Side-chain replacements in a minibinder against a DUF4403 family protein

The target was a DUF4403 family protein from Polyangiaceae, possibly a single domain of it. Its site was a broad, largely hydrophobic surface spread over strands, helices and loops.

Target sequence: MWLEAIITREDLAQVLGEFLPVKIHLDDDEKTDRWLYLGKATEITLVEDMGLRVTCPAELKWSIVGVNPTIKLDELRVMITPEIIERNKGNVLAFNVELEEADIRGIPSIIDHTIMRAVNSALANKKPEWNFTKTLTHTVGLPSNLEPIEGLHIGVAWGKRRISQDALVLVVSFKLNFVRND

The binder had 70 residues, with two strands and two helices at the interface.

Starting binder: HHHIDVPVYVIIPLREVSREALGAALAKALPGLSPEERARRVDLVRADLRRRATGDALRYVKLPRLEYDN

Predicted starting complex, target first:
């Protein structure tokens, strides 16, 4: 027994519309104010077998010894890659975020490799996750004329993802176990 | 710790649970049953699941949360 959860490009765009705009701090809490601001997405594209490509305006604040420039980026392009991860408490759909080879002409010369590494590290720390084993696991109580069986446990056996130009599809396989009252 | 509500709903297809899948699970849980008694109990379980599955949704699960830090 299995199902397909179809998450369209339009559904993902709606989710992103609630997530963006966002400010991502590049440092913990040091004496410097360093952040990446991502504006409202201007383009959202599903890339077959890869993930969701998001284009948005951005602002980068990077303080250097008494100097705090704010750098505007006309277009920042990120790739959001969905992955299935097996954890001790079940299967998780995780979204890895990384800077794509973005706007090659829009990156100012003031942004060096150290700044770009900090940006990618901060994006990589944004890992939206959904534990679909926890969400989709269900026990159905059964009538008392089936003793010692009291219920049917419906658990997740495995999950897989497919990415087309139209949708992210989560395929979930289920396993059945009867629950006894003894 | 942050979350985003996903506006997608998933239906677990309880109506489509096969006699074979239920039989295998029941044989594992009650290995001493005769094949006839196992088949009878499978039919009772399947009838109960199908009765619950009336209407537009069999089991309705919202995909409510993507969780993330910072």
């Amino acid at each position: 027994m299995w199902l397909e959860a179809i998450i369209t490009r339009e559904d993902l765009a709606q989710v992103l519309g609630e997530f963006l705009p966002v400010k991502i701090h590049l440092d913990d809490d040091e004496k410097t104010d360093r952040w990446l601001y991502l504006g409202k997405a201007t383009e959202i594209t599903l890339v077959e077998d890869m993930g969701l490509r998001v284009t948005c305006p951005a602002e980068l604040k990077w303080s250097i010894v008494g100097v705090n420039p704010t750098i505007k980026l006309d277009e920042l392009r990120v790739m959001i890659t969905p992955e299935i991860i097996e954890r001790n408490k079940g299967n998780v759909l995780a979204f890895n975020v990384e800077l794509e080879e973005a706007d090659i002409r829009g990156i100012p010369s003031i942004i060096d490799h150290t700044i770009m590494r900090a940006v990618n590290s901060a994006l990589a720390n944004k890992k939206p996750e959904w534990n679909f084993t926890k969400t989709l696991t269900h026990t159905v109580g059964l009538p008392s004329n089936l003793e010692p069986i009291e219920g049917l446990h419906i658990g997740v056996a495995w999950g897989k993802r497919r990415i087309s130009q139209d949708a992210l599809v989560l395929v979930v396989s289920f396993k059945l176990n009867f629950v006894r009252n003894d | 710790h942050h979350h985003i509500d996903v506006p997608v709903y998933v239906i677990i297809p309880l109506r489509e649970v096969s006699r074979e899948a239920l039989g295998a699970a029941l044989a594992k849980a009650l290995p001493g049953l005769s094949p006839e008694e196992r088949a009878r109990r499978v039919d009772l379980v399947r009838a109960d699941l199908r009765r619950r599955a009336t209407g537009d949704a069999l089991r309705y699960v919202k995909l409510p949360r993507l969780e993330y830090d910072n």

All structures were computed, and each change in binding is a prediction rather than a measurement. Every mutant was made from, and compared with, the best design so far, called the parent. Replacements always refer to the binder.

1. I12Y and P64G changed one residue in each strand. Ile12 had only grazed target Met1, Leu3, Leu136 and Phe174, and Pro64 target Thr135. The pair was expected to enhance affinity and was carried forward. Tyr12 lay against target Leu3, His138 and Ile154 and hydrogen-bonded to the Leu136 backbone, while Gly64 stayed peripheral. Fuller contact at position 12 may have helped, though neither replacement was tested alone.

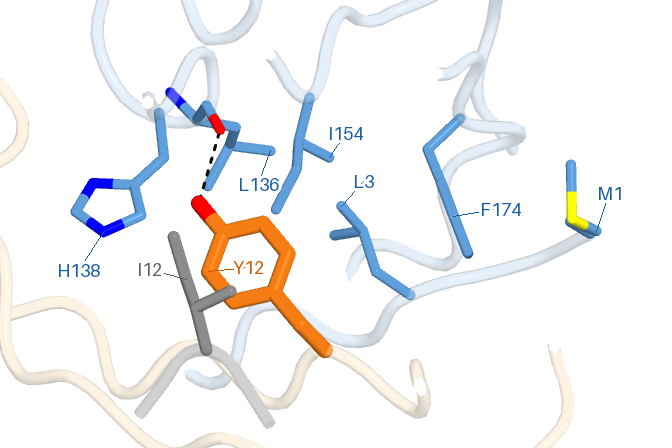
I12Y near target Leu3, Leu136, His138 and Ile154, with the old side chain gray, the new one orange and target residues blue. Each close-up shows one of several predicted models, with close polar atoms joined by dashes; the description keeps to bonds found in a majority of the models.

2. Y12H replaced that tyrosine, and A29L a first-helix alanine whose backbone hydrogen-bonded to target Arg180. This mutant was predicted to be strongly deleterious. Leu29 met target Phe178 and Arg180, but His12 kept only a glancing contact with target Leu3. The more polar histidine probably suited this greasy patch poorly, although Leu29 may share the blame.

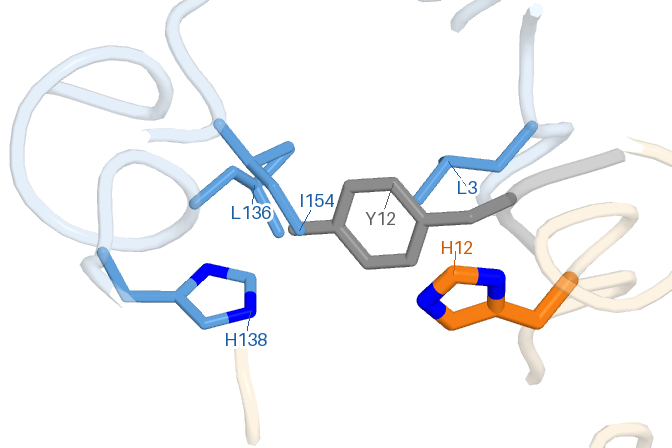
Y12H beside target Leu3, Leu136, His138 and Ile154.

3. L22V shortened a first-helix leucine resting on target Phe178, and R65Y replaced a second-strand arginine that skimmed target Glu129, Trp130, Asn131 and Thr135. Together they were expected to hurt badly. Val22 still reached target Phe178 and Tyr65 found target Phe19 and Pro128, but the binder's first strand lost contacts with target Asp11, Trp130 and Leu136. Those losses may have outweighed the new aromatic packing.

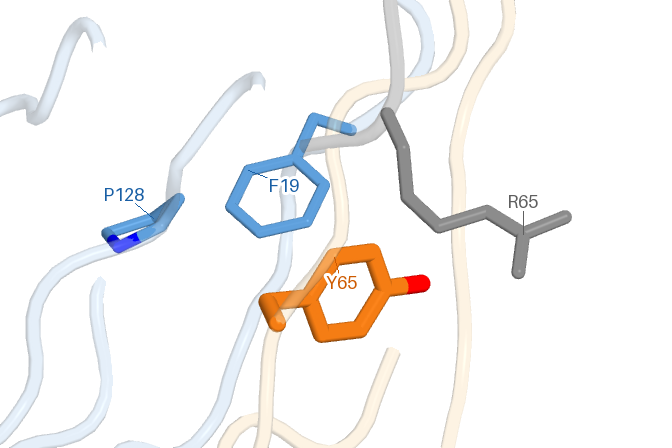
R65Y with target Phe19 and Pro128, the old binder overlaid on the new pose.

4. L30I altered a loop leucine lying against target Pro148 and Ile149. R52F removed a second-helix arginine that touched target Val140 and hydrogen-bonded to the Gly141 backbone. Affinity was expected to fall sharply. Both new residues kept the packing partners, but phenylalanine could not supply the hydrogen bond, a plausible cost. Binder Tyr9 also lost its backbone pairing with target Ile6.

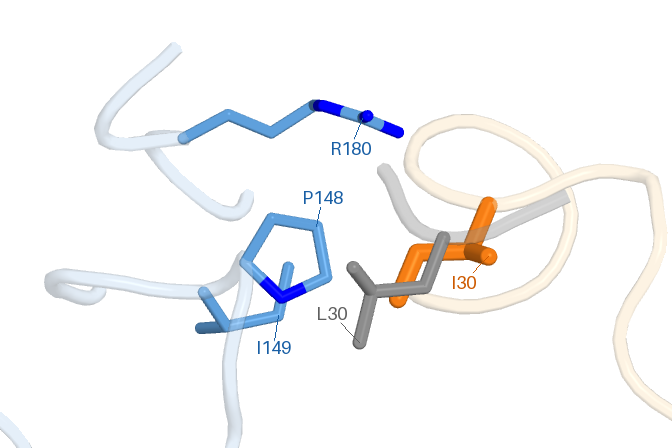
L30I near target Pro148, Ile149 and Arg180.

5. V6F enlarged a first-strand valine that touched target Val15. It was predicted to be beneficial, and this mutant became the parent. The ring kept that contact and added target Ile7 and Trp130, apparently filling hydrophobic space that valine could not span. Binder Glu16 also gained contacts with target Met1, Trp2 and Phe174.

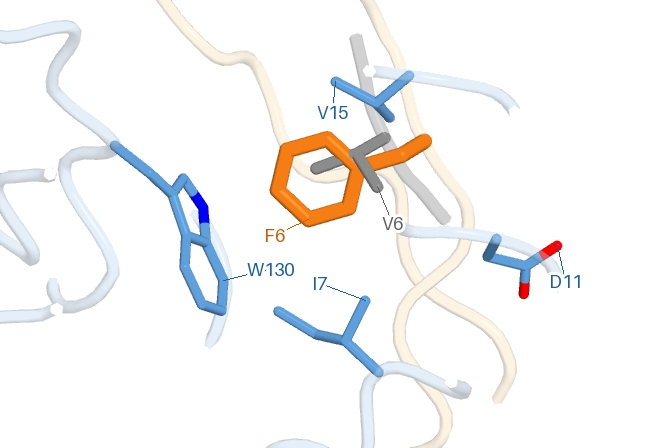
V6F among target Ile7, Asp11, Val15 and Trp130.

6. L63T replaced a second-strand leucine whose backbone hydrogen-bonded to target Thr135. The prediction was neutral, so the parent stayed. Thr63 merely brushed that residue, suggesting that the original contact had contributed little.

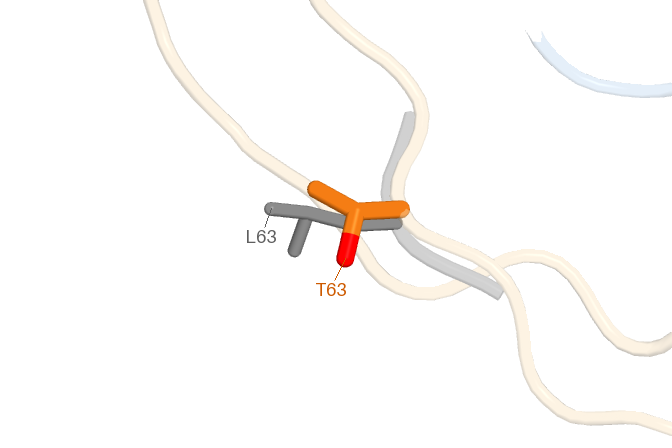
L63T, with no target residue near enough to draw.

7. A29E put an acid in place of the alanine whose backbone bonded to target Arg180. Little change in affinity was expected, and it was not kept. Glu29 retained the bond, added a salt bridge to the same arginine and touched target Ile149 and Phe178. The cost of stripping water from the charges may have cancelled the gain.

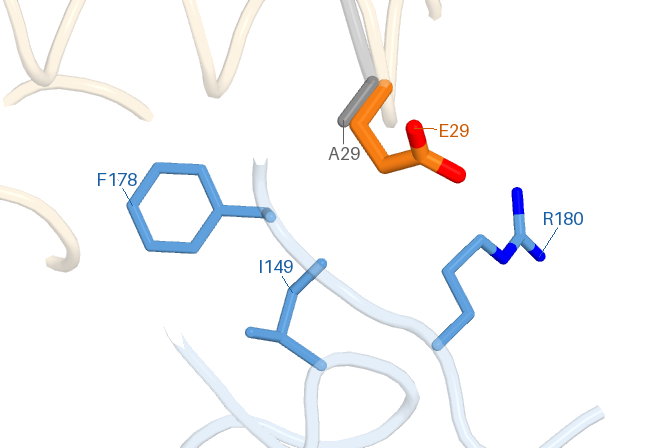
A29E beside target Ile149, Phe178 and Arg180.

8. Y9T trimmed a first-strand tyrosine that paired backbone to backbone with target Ile6 and leaned on Thr8. It was predicted to be neutral, leaving the parent in place. Thr9 lost the side-chain contact but preserved the pairing, which probably mattered more than the ring.

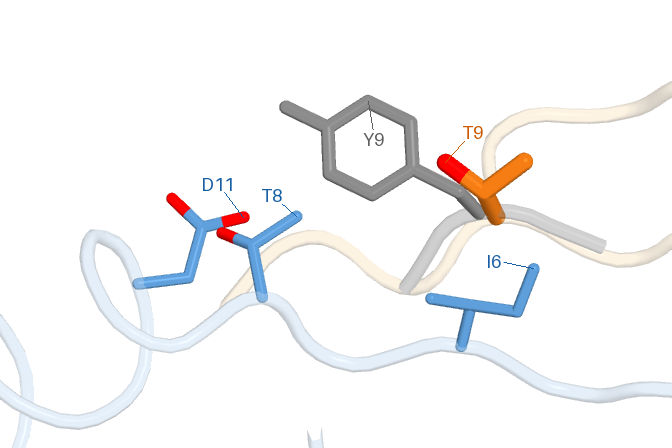
Y9T alongside target Ile6, Thr8 and Asp11.

9. I4N, D48W and R52Q came together. First-strand Ile4 had sat against target Val15, Glu18 and Phe19, second-helix Asp48 against target Pro143, and Arg52 against target Val140 and Gly141. The combination was expected to reduce affinity greatly. The binder shifted, and although Trp48 engaged target Gly141 through Pro143, neither Asn4 nor Gln52 held a lasting contact. Losing both a hydrophobic anchor and the arginine's reach was a likely cause.

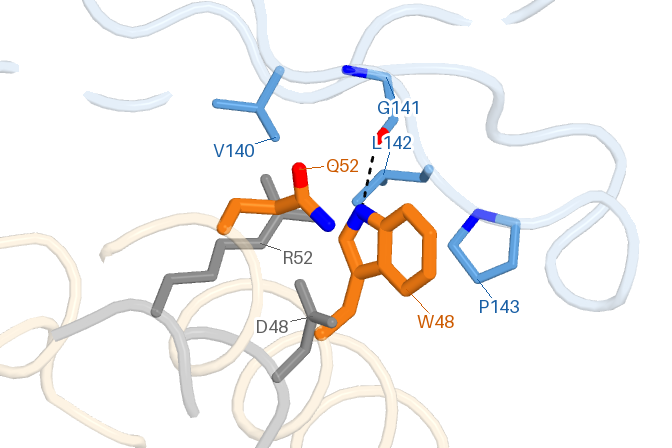
D48W and R52Q by target Val140, Gly141, Leu142 and Pro143.

10. Y68W enlarged a second-strand ring resting on target Phe19 and Pro128. It was expected neither to help nor to hurt, and was set aside. Trp68 added target Val22 and Ile24 and a hydrogen bond to the Lys126 backbone. The contacts did not explain why this brought no benefit.

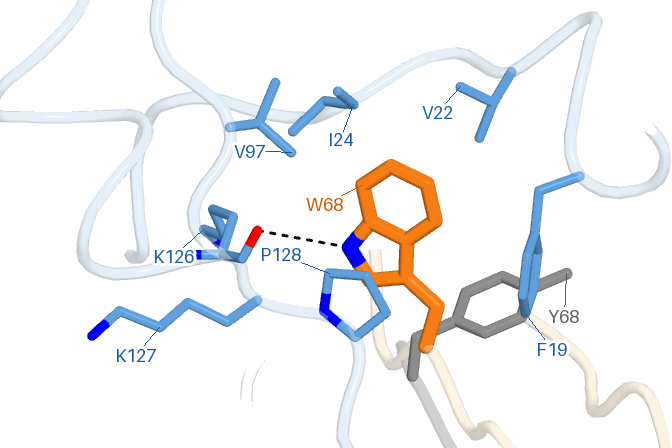
Y68W with target Phe19, Val22, Ile24, Lys126 and Pro128.

11. R52Q, L63T and E67I replaced residues hydrogen-bonded to target Gly141, Thr135 and Glu129, respectively, the latter two through their own backbones. This mutant was predicted to be deleterious. In a shifted pose, Gln52 kept its bond but left target Val140, Thr63 grazed target Ile6, and Ile67 had no stable partner. Since L63T alone had been neutral, the other replacements or their combination were the likelier cause.

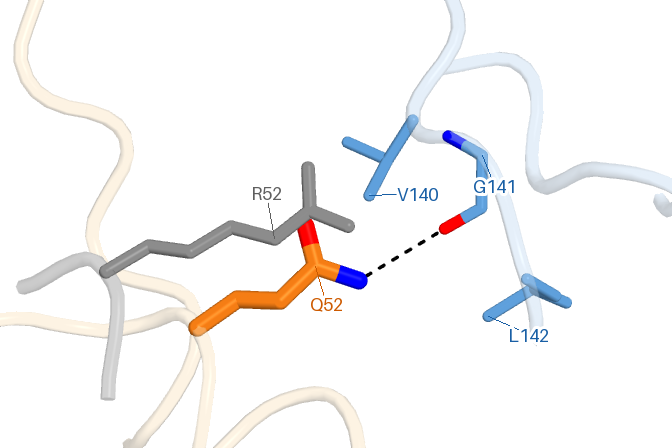
R52Q near target Val140, Gly141 and Leu142.

12. V8W enlarged a first-strand valine set against target Ala5 and Trp130. E16I replaced a loop glutamate that touched target Met1 and Phe174 and bonded to the Trp2 backbone. A large reduction in affinity was predicted. Trp8 kept only target Trp130, while Ile16 gained target Leu3 but lost the hydrogen bond. The binder moved and its pairing with target Ile6 broke, perhaps because tryptophan was too bulky.

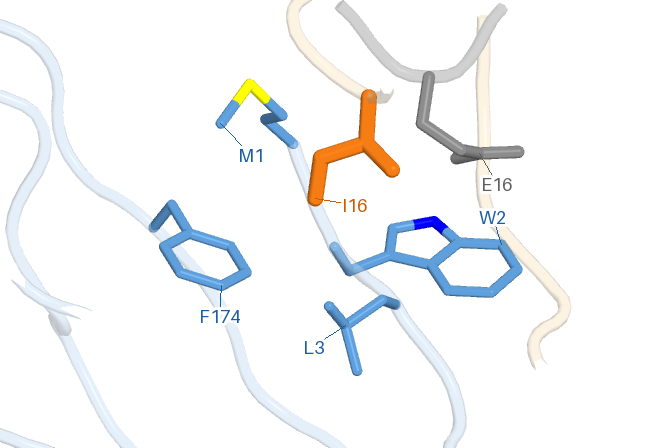
E16I with target Met1, Trp2, Leu3 and Phe174, the old binder overlaid on the new pose.

13. I4V removed one carbon from the isoleucine touching target Val15, Glu18 and Phe19. It was expected to hurt severely. Of those three, Val4 retained only Phe19. It gained a backbone bond to target Glu129, but binder Ile11 lost its pairing with target Glu4. Isoleucine's extra reach seemingly helped keep the whole strand seated.

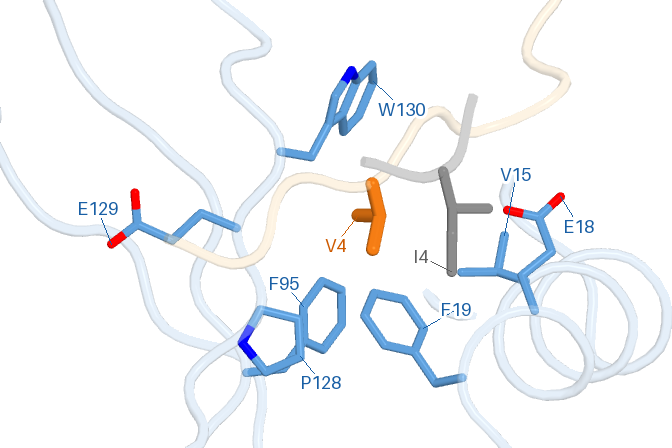
I4V near target Val15, Glu18, Phe19 and Glu129.

14. Y12I, V17F and Y60Q were combined. Tyr12 had contacted target Leu3, Leu136 and Ile154, loop residue Val17 target Phe174, and second-strand Tyr60 target His138. The trio was expected to help and was carried forward. Ile12 settled against target Leu3 and Phe174, Phe17 reached target Leu152 and Leu176, and Gln60 hydrogen-bonded to target His138. Covering two leucines with a ring was a plausible gain, but no single replacement could be credited.

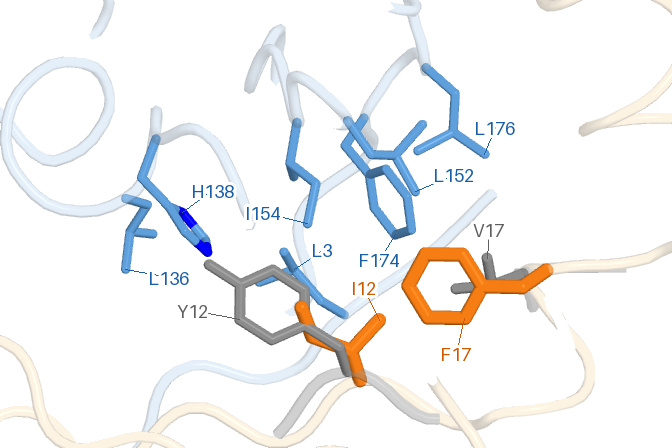
Y12I and V17F among target Leu3, Leu152, Ile154, Phe174 and Leu176.

15. E67Y replaced the second-strand glutamate paired with the backbone of target Glu129. Predicted affinity was essentially unchanged, so the parent remained. Tyr67 made the same pairing, suggesting that this position worked mainly through its backbone.

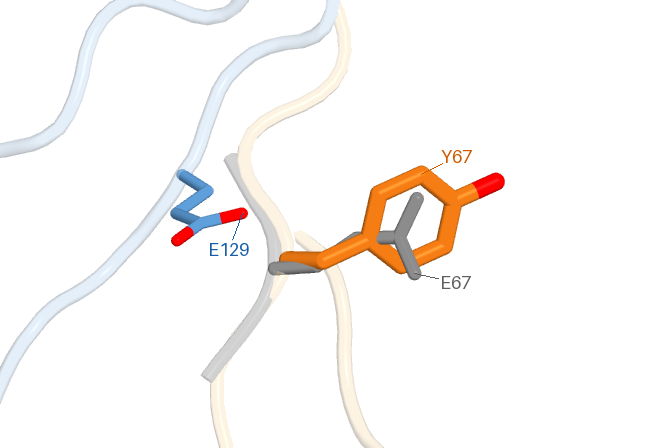
E67Y beside target Glu129.

16. I4V, K62E and D69P altered the isoleucine on target Val15, Glu18 and Phe19, a second-strand lysine on target His138, and a loop aspartate grazing target Lys126. The mutant was predicted to be highly deleterious. It could not be placed reliably on the target, so its contacts were unknown. I4V had been damaging alone and may have been enough.

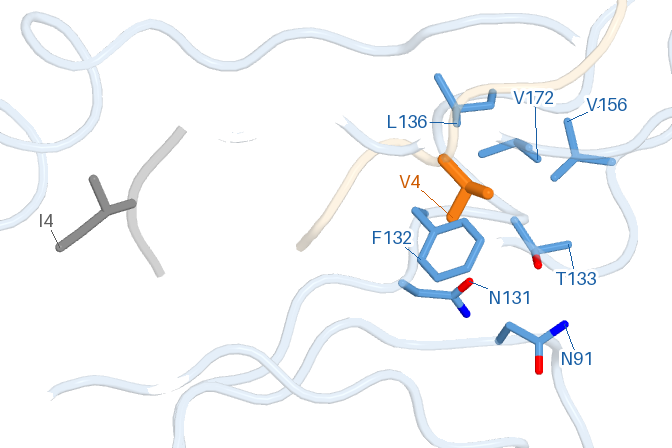
I4V with the mutant overlaid on the parent's pose, near target Asn131, Phe132, Thr133 and Leu136.

The best design was mutant 14, which differed from the start by V6F, V17F, Y60Q and P64G. It was predicted to bind far better than the start, with a confidently modelled interface.

Final binder: HHHIDFPVYVIIPLREFSREALGAALAKALPGLSPEERARRVDLVRADLRRRATGDALRQVKLGRLEYDN

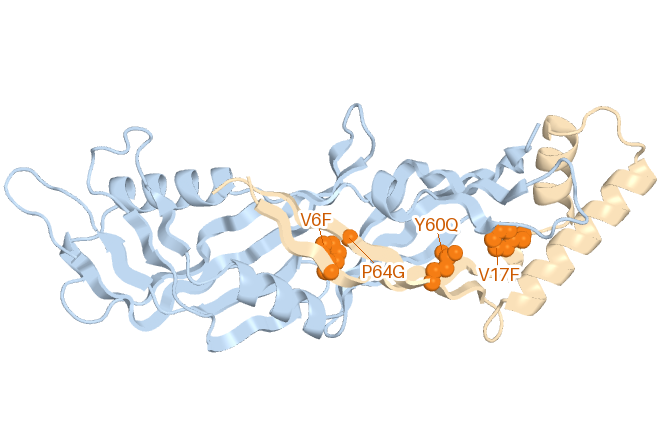
The final complex, with the target pale blue, the binder pale orange and side chains that differ from the start as orange spheres.

Overall, the predictions favored well-fitted hydrophobic side chains along the binder's first strand: isoleucine at 4 against target Val15 and Phe19, phenylalanine at 6 reaching target Ile7 and Trp130, and probably a compact valine at 8 and isoleucine or tyrosine at 12. Binder Phe17, Leu22, Leu26 and Val45 covered a second hydrophobic area around target Leu152, Leu176 and Phe178. Binder positions 9, 11 and 67 supplied backbone pairing, while Arg41 and Arg52 bonded to the target's backbone.

The predictions argued most clearly against shortening binder Ile4. Tryptophan at 8, histidine at 12 and loss of Arg52 also looked unfavorable, though each was seen only alongside other replacements. The extra contacts from Glu29 or Trp68 brought no predicted gain, whereas several of the poorest mutants had lost backbone pairing along the first strand.